Nanobody variants against a bacterial DUF488 domain-containing protein

Target, a bacterial DUF488 domain-containing protein: MTDLAARLHGWGYEGRTVDDLIEFAHATASTVVVDVRLTPISRRPGFSKRRLAAALDEAGLGYLHLRALGNPRDNRPGFAEPATPAGAAAHRRFASEVLTTEGARAAVDRLVELAGVTDLVVVCFEADQTTCHRRLVIEAVASHQLVAA

Starting nanobody, numbered sequentially along the chain: EVQLVESGGGLVQAGDSLRLSCTASGRSISGLTVAWFRQAPGKEREFVSVIRLYDDTTDYADSVRGRFSISADSAKNTVYLQMNSLKPEDTAVYYCAVGPVPSPRGFGREKNYDHWGQGTQVTVSS

This is the structural model for those sequences.
């Protein structure tokens, strides 16, 4: 059984450029960039949804925005301190309240299907994956594969 | 290995409609991209329409936009091309093709598609 979660590569645009993302996608043999931001708007050049999708297309890469996997604004402060009780509570809340929604389960199904075709880059802001919900998204793909087996 | 079977071709009069089907077997197409191409006698094969199945993005050649509509039924592993207001110029062998084509720049490029059906004839008389 293929470990589909291993085909998902987390990446954050903090302190980085769209060209860095494209380079990372090519280095990991990823052909689709998956955007797990709740609101894909950014002051960093090229990282708002439309401009990002256009730049990726120019490089031959797909773009998929999965809003249902976004982290609620009021749950984000805990993620900044992941090794604290507040961080643990924020992680549990994301898992129990976001990942259990019908929309999030459908989005995880989509990720599992797509990971069967290509490696993927999973994008949010934070360069440090330990401070971003994208790690929990990738773990959800692993858990889904075990249950679906 | 993916195998594709087209159906629904035939002889019709100008102004008529036809619906083509492309059914895949051997693997699910739900993460892939499926396109229709066509080849008229004496002409090069040309792009007609595409659906990217991971987000249902569609596109069409200018010559068919507004008349043709592409859709999918993932449960049946099938893609459809609804062809309305058919013209004699639409006469061709229609091929479906599938591949991992992630971005719009690649949609119309034949070499991006790994597997092809045998084609179905559509003939539109005036």
């Amino acid at each position: 059984m293929t470990d589909l979660a291993a085909r998902l590569h987390g990446w954050g645009y903090e302190g980085r450029t769209v060209d860095d993302l494209i380079e990372f996608a090519h280095a990991t043999a990823s052909t689709v960039v998956v955007d797990v931001r709740l609101t894909p708007i950014s002051r960093r050049p090229g990282f708002s949804k439309r401009r990002l999708a256009a730049a990726l297309d120019e490089a031959g890469l797909g773009y998929l925005h999965l809003r249902a996997l976004g982290n609620p604004r009021d749950n984000r402060p805990g993620f900044a301190e992941p090794a604290t009780p507040a961080g643990a509570a924020a992680h549990r809340r994301f898992a129990s309240e976001v990942l259990t929604t019908e929309g999030a389960r459908a989005a995880v199904d989509r990720l599992v299907e797509l990971a069967g075709v290509t490696d993927l880059v999973v994008v949010c802001f934070e360069a440090d994956q330990t401070t971003c919900h994208r790690r929990l998204v990738i773990e959800a793909v692993a858990s889904h594969q075990l249950v679906a087996a | 290995e993916v195998q594709l079977v087209e159906s629904g071709g035939g002889l019709v009069q100008a102004g008529d409609s036809l619906r083509l089907s492309c059914t895949a077997s051997g693997r699910s197409i739900s993460g892939l991209t499926v396109a229709w191409f066509r080849q008229a006698p004496g002409k090069e094969r040309e792009f007609v329409s595409v659906i990217r199945l991971y987000d249902d993005t569609t596109d069409y050649a200018d010559s068919v936009r507004g008349r043709f509509s592409i859709s999918a039924d993932s449960a049946k592993n099938t893609v459809y091309l609804q062809m309305n207001s058919l013209k004699p110029e639409d006469t061709a062998v229609y091929y479906c093709a599938v591949g991992p084509v992630p971005s719009p720049r690649g949609f119309g490029r034949e070499k991006n598609y790994d597997h092809w059906g045998q084609g179905t004839q559509v003939t539109v008389s005036s």

All structures and all effects of mutations described here come from computational prediction, and none has been measured.

Introducing S103L into the binder's CDR3 sharply decreases its predicted affinity for the target. In the starting design, S103 hydrogen bonds to D57 on a target helix and rests against D57 and the target's loop residues G60 and L61. The leucine variant has no reliable docked structure. Leucine lacks the hydroxyl and needs more room, so the likely reading is that this spot suits a small polar side chain. The starting design remains the current lead.

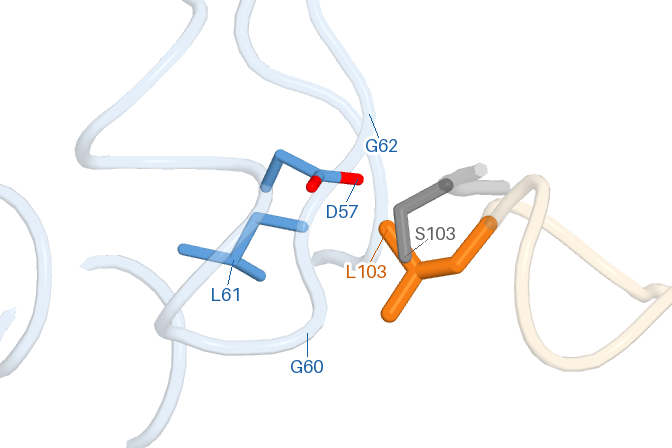
S103L near target D57, G60, L61 and G62, with the old side chain in gray, the new one in orange and target residues in blue. Here and below, any dashes link polar atoms that lie close in one sampled model; the text follows the consensus of the predictions, so the two can differ.

With S30N in place in CDR1, the binder is predicted to roughly match the current lead. S30 only grazes the target's helical E113, and the longer asparagine sits against it more fully. That extra contact with a charged residue apparently adds little, and the mutation is not kept.

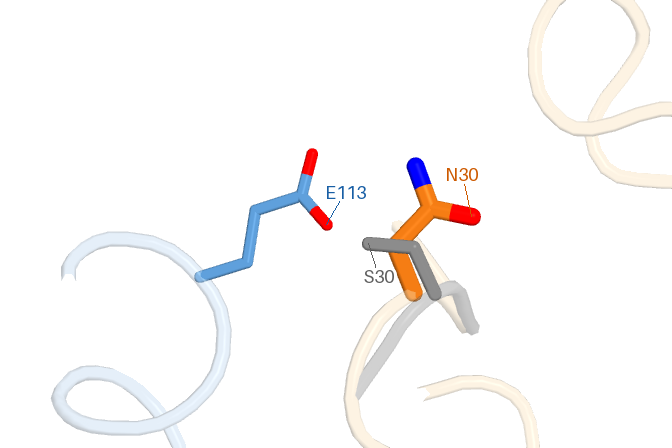
S30N beside target E113.

Quick pass on Y54F in CDR2: it seems to help predicted binding. Y54 lies against the target's strand residues V32 and L64 and helical L114, while its backbone hydrogen bonds to target R110. Phenylalanine keeps all of this, so the contacts do not explain the gain. Dropping a hydroxyl may be a little more comfortable on such a hydrophobic patch, but that is a tentative inference. The Y54F variant becomes the current lead.

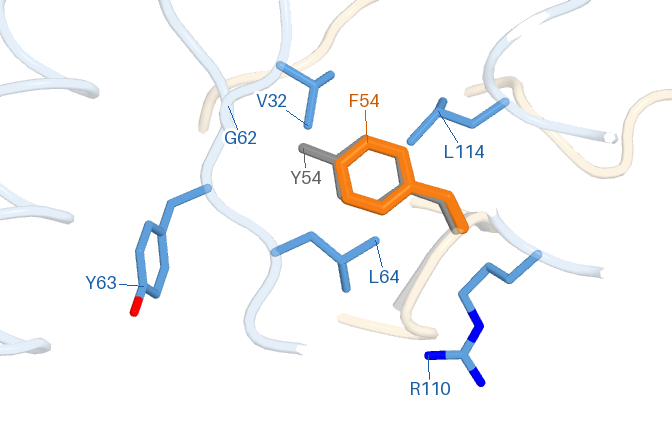
Y54F among target V32, G62, Y63, L64, R110 and L114.

Introducing D55T, also in CDR2, greatly lowers the predicted affinity. D55 makes only glancing contact with target Y63, L64 and R110, yet with threonine the model cannot place the binder with confidence. Such light contacts do not account for so large a loss. The aspartate's negative charge may complement nearby R110, or its side chain may help shape the loop that presents the binder's F54. D55 stays.

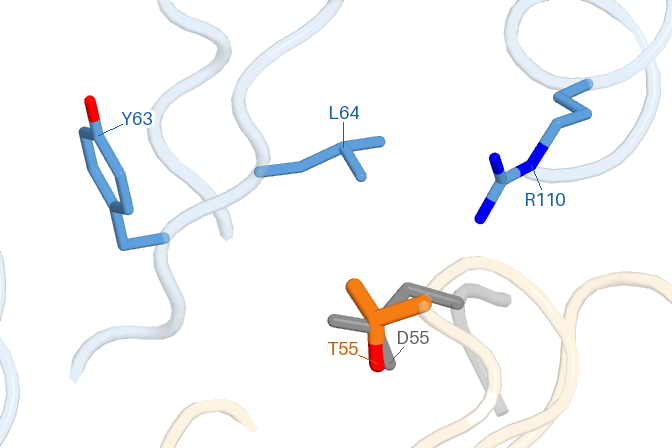
D55T near target Y63, L64 and R110.

With G31P in CDR1, the binder outperforms the current lead in the prediction. G31 just brushes target L114 and V117, whereas proline settles against E113, L114 and V117 on the same helix. The binder's neighboring S30 also gains a hydrogen bond to E113. Proline supplies a nonpolar ring where glycine has no side chain, and it restricts the backbone, so it plausibly both covers the helix face and steadies the loop. The current lead now carries G31P and Y54F.

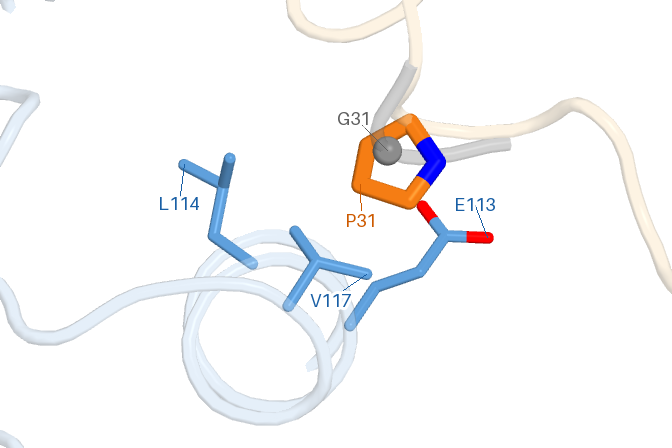
G31P against target E113, L114 and V117.

Quick pass on F54Y, which restores the original tyrosine: it seems neutral for predicted binding. Either ring contacts target V32, L64 and L114, and the backbone hydrogen bond to R110 persists. Phenylalanine's earlier advantage does not reappear now that the binder has P31, which suggests that the hydroxyl matters little or only in some contexts. F54 is retained.

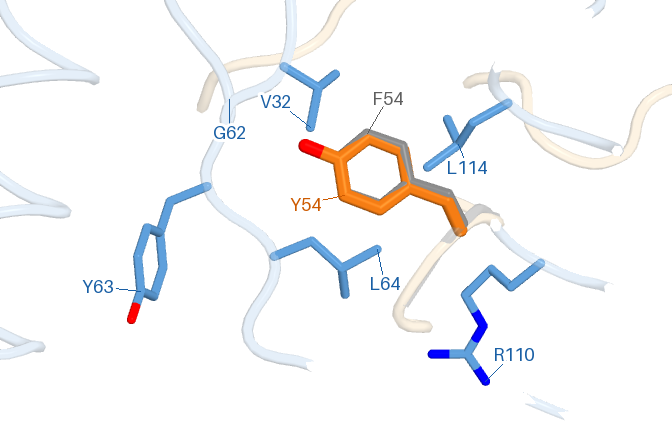
F54Y among target V32, G62, Y63, L64, R110 and L114.

Introducing S103R into CDR3 causes a large drop in predicted affinity. Serine's hydrogen bond to target D57 and its fit against G60 and L61 give way to a complex too uncertain to interpret. Arginine could in principle pair with D57, but it is far longer than serine, and the space beside this target loop probably cannot hold it. The current lead is unchanged.

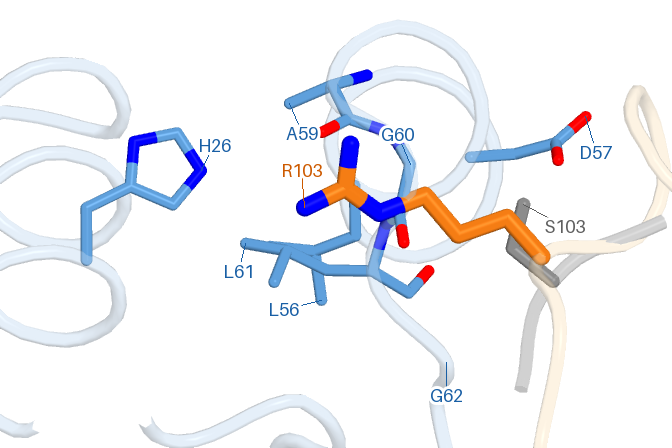
S103R laid onto the earlier design's pose, with target H26, L56, D57, A59, G60, L61 and G62.

With S103K, the binder is predicted to fall far short of the current lead. Again no dependable binding mode replaces the serine's contacts with target D57, G60 and L61. Lysine is slimmer than arginine, but still long. Since hydrophobic and positively charged replacements fare equally badly, excess size and loss of the short hydroxyl contact are the likely shared causes. S103 stays.

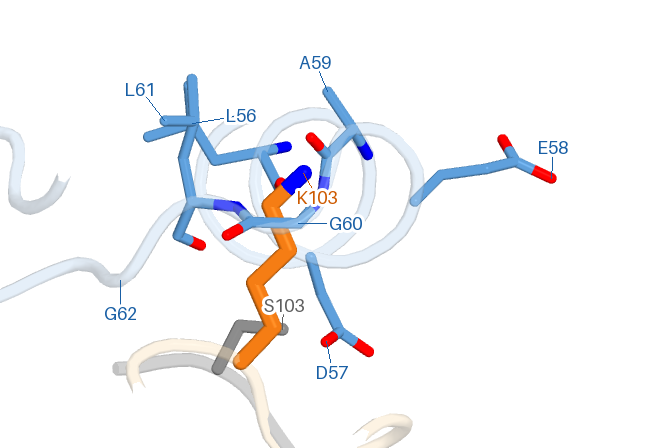
S103K laid onto the earlier design's pose, with target L56, D57, E58, A59, G60, L61 and G62.

Quick pass on P102L in CDR3: it seems to hurt predicted binding badly. P102 rests on the target's loop residue T31, and the leucine variant yields no trustworthy placement. Both side chains are nonpolar, so hydrophobicity alone is not enough. Proline's compact ring and constrained backbone may be what positions the binder's adjacent S103 at target D57. The mutation is dropped.

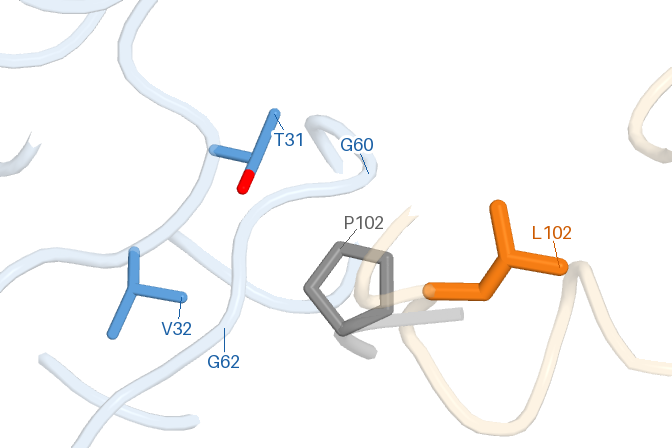
P102L near target T31, V32, G60 and G62.

Introducing D55Q into CDR2 strongly decreases the computed affinity. The aspartate's faint contacts with target Y63, L64 and R110 are exchanged for an unresolved binding mode. Glutamine is polar and can hydrogen bond, but it is longer and uncharged. Together with the threonine result, this suggests a need for aspartate's particular charge or geometry. D55 is kept.

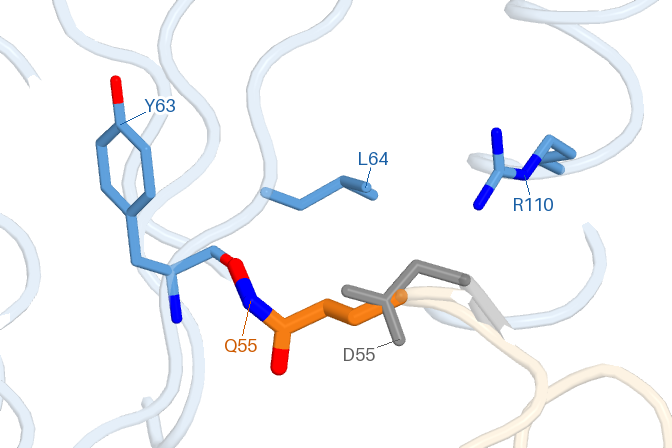
D55Q near target Y63, L64 and R110.

With R52N in CDR2, the binder underperforms the current lead by a wide predicted margin. R52 only skims the target's strand residues G62 and Y63, but the asparagine variant does not dock convincingly. The contacts offer little explanation. Arginine's reach or positive charge may support the binder's own loop arrangement, and asparagine has neither. R52 remains.

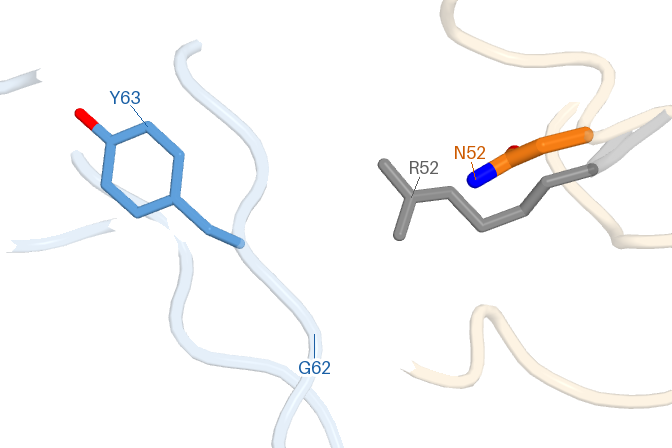
R52N near target G62 and Y63.

Quick pass on R105Y in CDR3: it seems to hurt predicted binding. R105 lies along target D57 and E58, with a backbone hydrogen bond to D57. Tyrosine loses that bond and the E58 contact, lying instead on target A53, A54 and D57, and the whole binder shifts. In the new position, binder L53 makes a backbone hydrogen bond to target R110, and binder F54 gains contact with target L66 and R110. Meanwhile binder P31 leaves target V117, binder F54 leaves target V32, and binder P102 leaves target T31. The new contacts apparently do not repay those lost, and a flexible positive side chain seems better suited to this acidic spot. R105 stays.

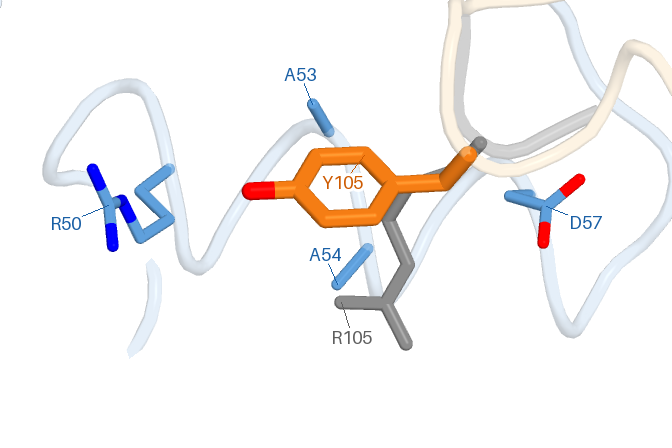
R105Y with the old binder laid onto the new pose, near target R50, A53, A54 and D57.

Introducing P100L into CDR3 increases the predicted affinity. P100 has no consistent contact with the target, while leucine reaches target V117, which the binder's P31 and L32 already touch. Binder S103 also gains a hydrogen bond to the backbone of target D57. The longer nonpolar side chain probably extends the hydrophobic cluster around V117, and removing proline may let CDR3 settle more closely. This variant, with G31P, Y54F and P100L, becomes the current lead.

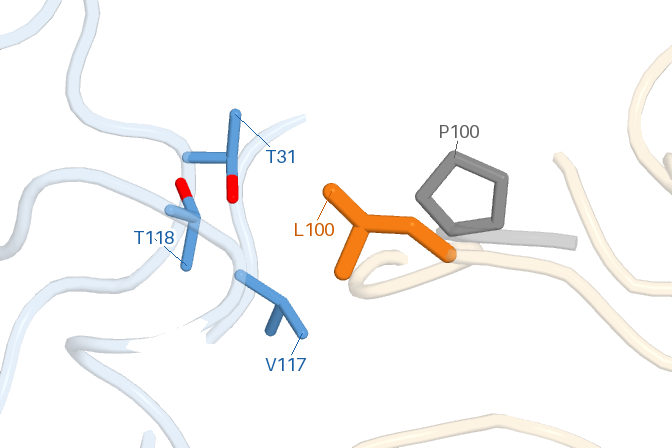
P100L near target T31, V117 and T118.

With S30G in CDR1, the binder is predicted to be about level with the current lead. Serine's hydrogen bond to target E113 disappears, and glycine hardly meets that residue. The bond thus appears dispensable, perhaps because water can satisfy the glutamate just as well. This also suggests that the gain from G31P owes more to the proline itself than to the bond that came with it. S30 is retained.

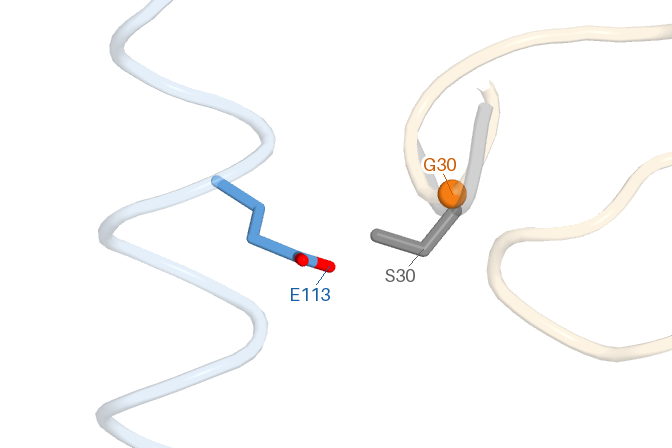
S30G beside target E113.

Quick pass on R105K in CDR3: it seems to leave predicted binding about the same. Lysine keeps the backbone hydrogen bond to target D57 and still lies against it, and it forms a salt bridge with E58 where arginine simply rests on that residue. The salt bridge brings no clear gain. Either long, positive side chain appears to suit this acidic pair, in contrast to tyrosine. The current lead keeps R105.

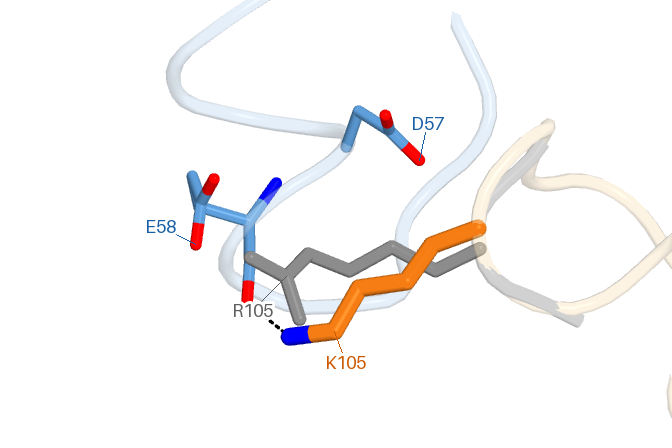
R105K beside target D57 and E58.

Introducing R52Q into CDR2 decreases the predicted affinity. Arginine's light touch on target G62 and Y63 is lost, and glutamine makes no lasting contact of its own. Over in CDR3, binder S103 rests against target D57 but loses its hydrogen bond to that residue's backbone. Both neutral, shorter amides therefore do worse than arginine, consistent with an indirect role for its length or charge in seating the binder. R52 stays.

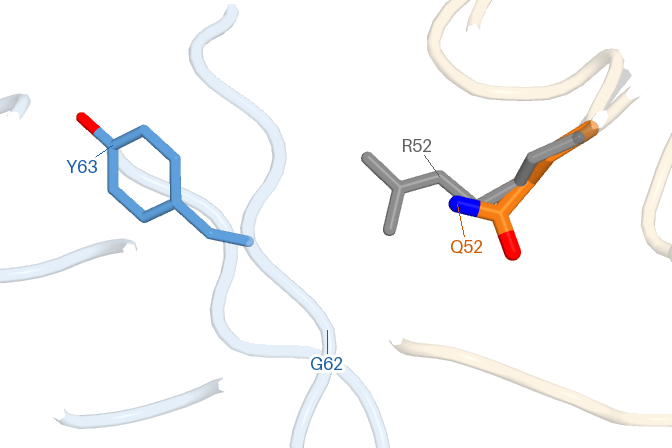
R52Q near target G62 and Y63.

With D55V in CDR2, the binder is predicted to underperform the current lead severely. Valine makes firmer contact with target L64 than aspartate does, but the slight contacts with Y63 and R110 go. Binder S103 again trades its hydrogen bond to the backbone of target D57 for simple contact. Added hydrophobic contact does not compensate here. Threonine, glutamine and valine all remove the negative charge, which makes it a plausible requirement, although no salt bridge to R110 is seen and a role in loop shape remains possible. D55 is kept.

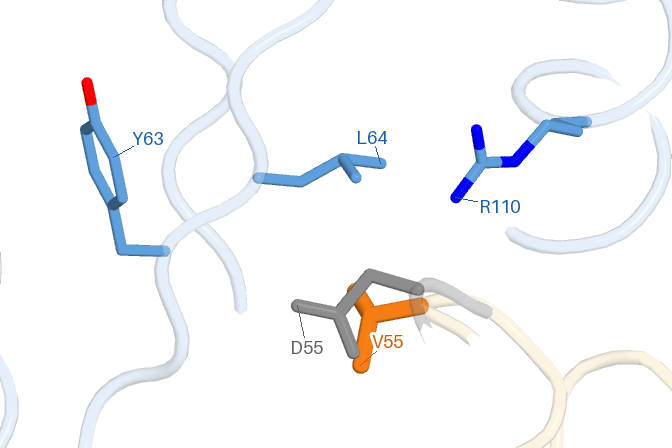
D55V near target Y63, L64 and R110.

Quick pass on F54M in CDR2: it seems to make little difference to predicted binding. Methionine covers target V32, L64 and L114 as phenylalanine does and preserves the backbone hydrogen bond to R110. The patch appears to accept a large, mostly nonpolar side chain with or without an aromatic ring. F54 remains.

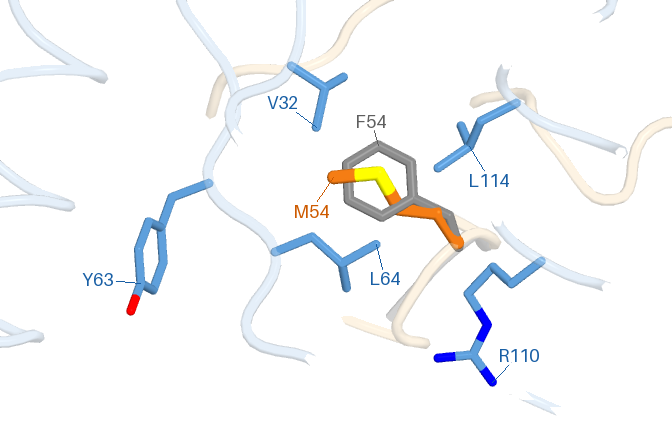
F54M among target V32, Y63, L64, R110 and L114.

The best design overall carries G31P, Y54F and P100L. It is predicted to bind far better than the starting nanobody, and its interface is modelled with confidence.

Final sequence: EVQLVESGGGLVQAGDSLRLSCTASGRSISPLTVAWFRQAPGKEREFVSVIRLFDDTTDYADSVRGRFSISADSAKNTVYLQMNSLKPEDTAVYYCAVGLVPSPRGFGREKNYDHWGQGTQVTVSS

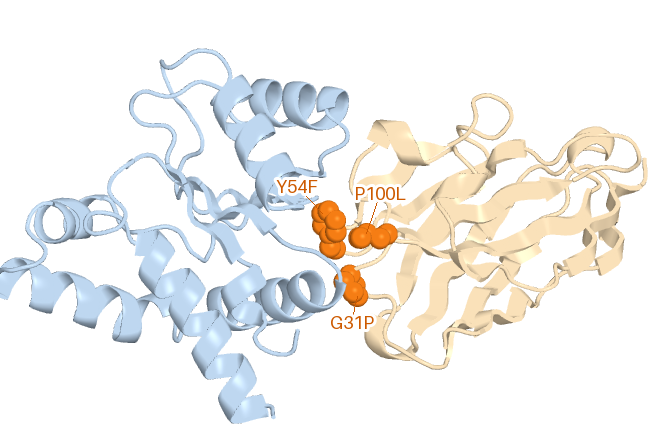
The final complex, with the target in pale blue, the binder in pale orange and the side chains that differ from the start as orange spheres.

For this target, the predictions favor nonpolar cover of the surface formed by its V32, L64, L114 and V117. Binder position 54 suits a large hydrophobic residue, with phenylalanine, tyrosine and methionine comparable once P31 is present, and its backbone hydrogen bonds to target R110. Binder P31, L32 and L100 gather around target V117, and replacing glycine at 31 and proline at 100 pays off where the original residues make little or no contact. Binder position 30 is permissive, accepting serine, asparagine or glycine beside target E113.

Around target D57, the predictions favor a close CDR3 fit: proline at binder position 102 against target T31, a small hydrogen-bonding serine at 103, P104 resting on D57, and arginine or lysine at 105 beside D57 and E58. They disfavor leucine at 102, larger side chains at 103 and tyrosine at 105. They also favor leaving the binder's R52 and D55 in place, since every neutral replacement tried lowers predicted binding even though these residues scarcely contact the target.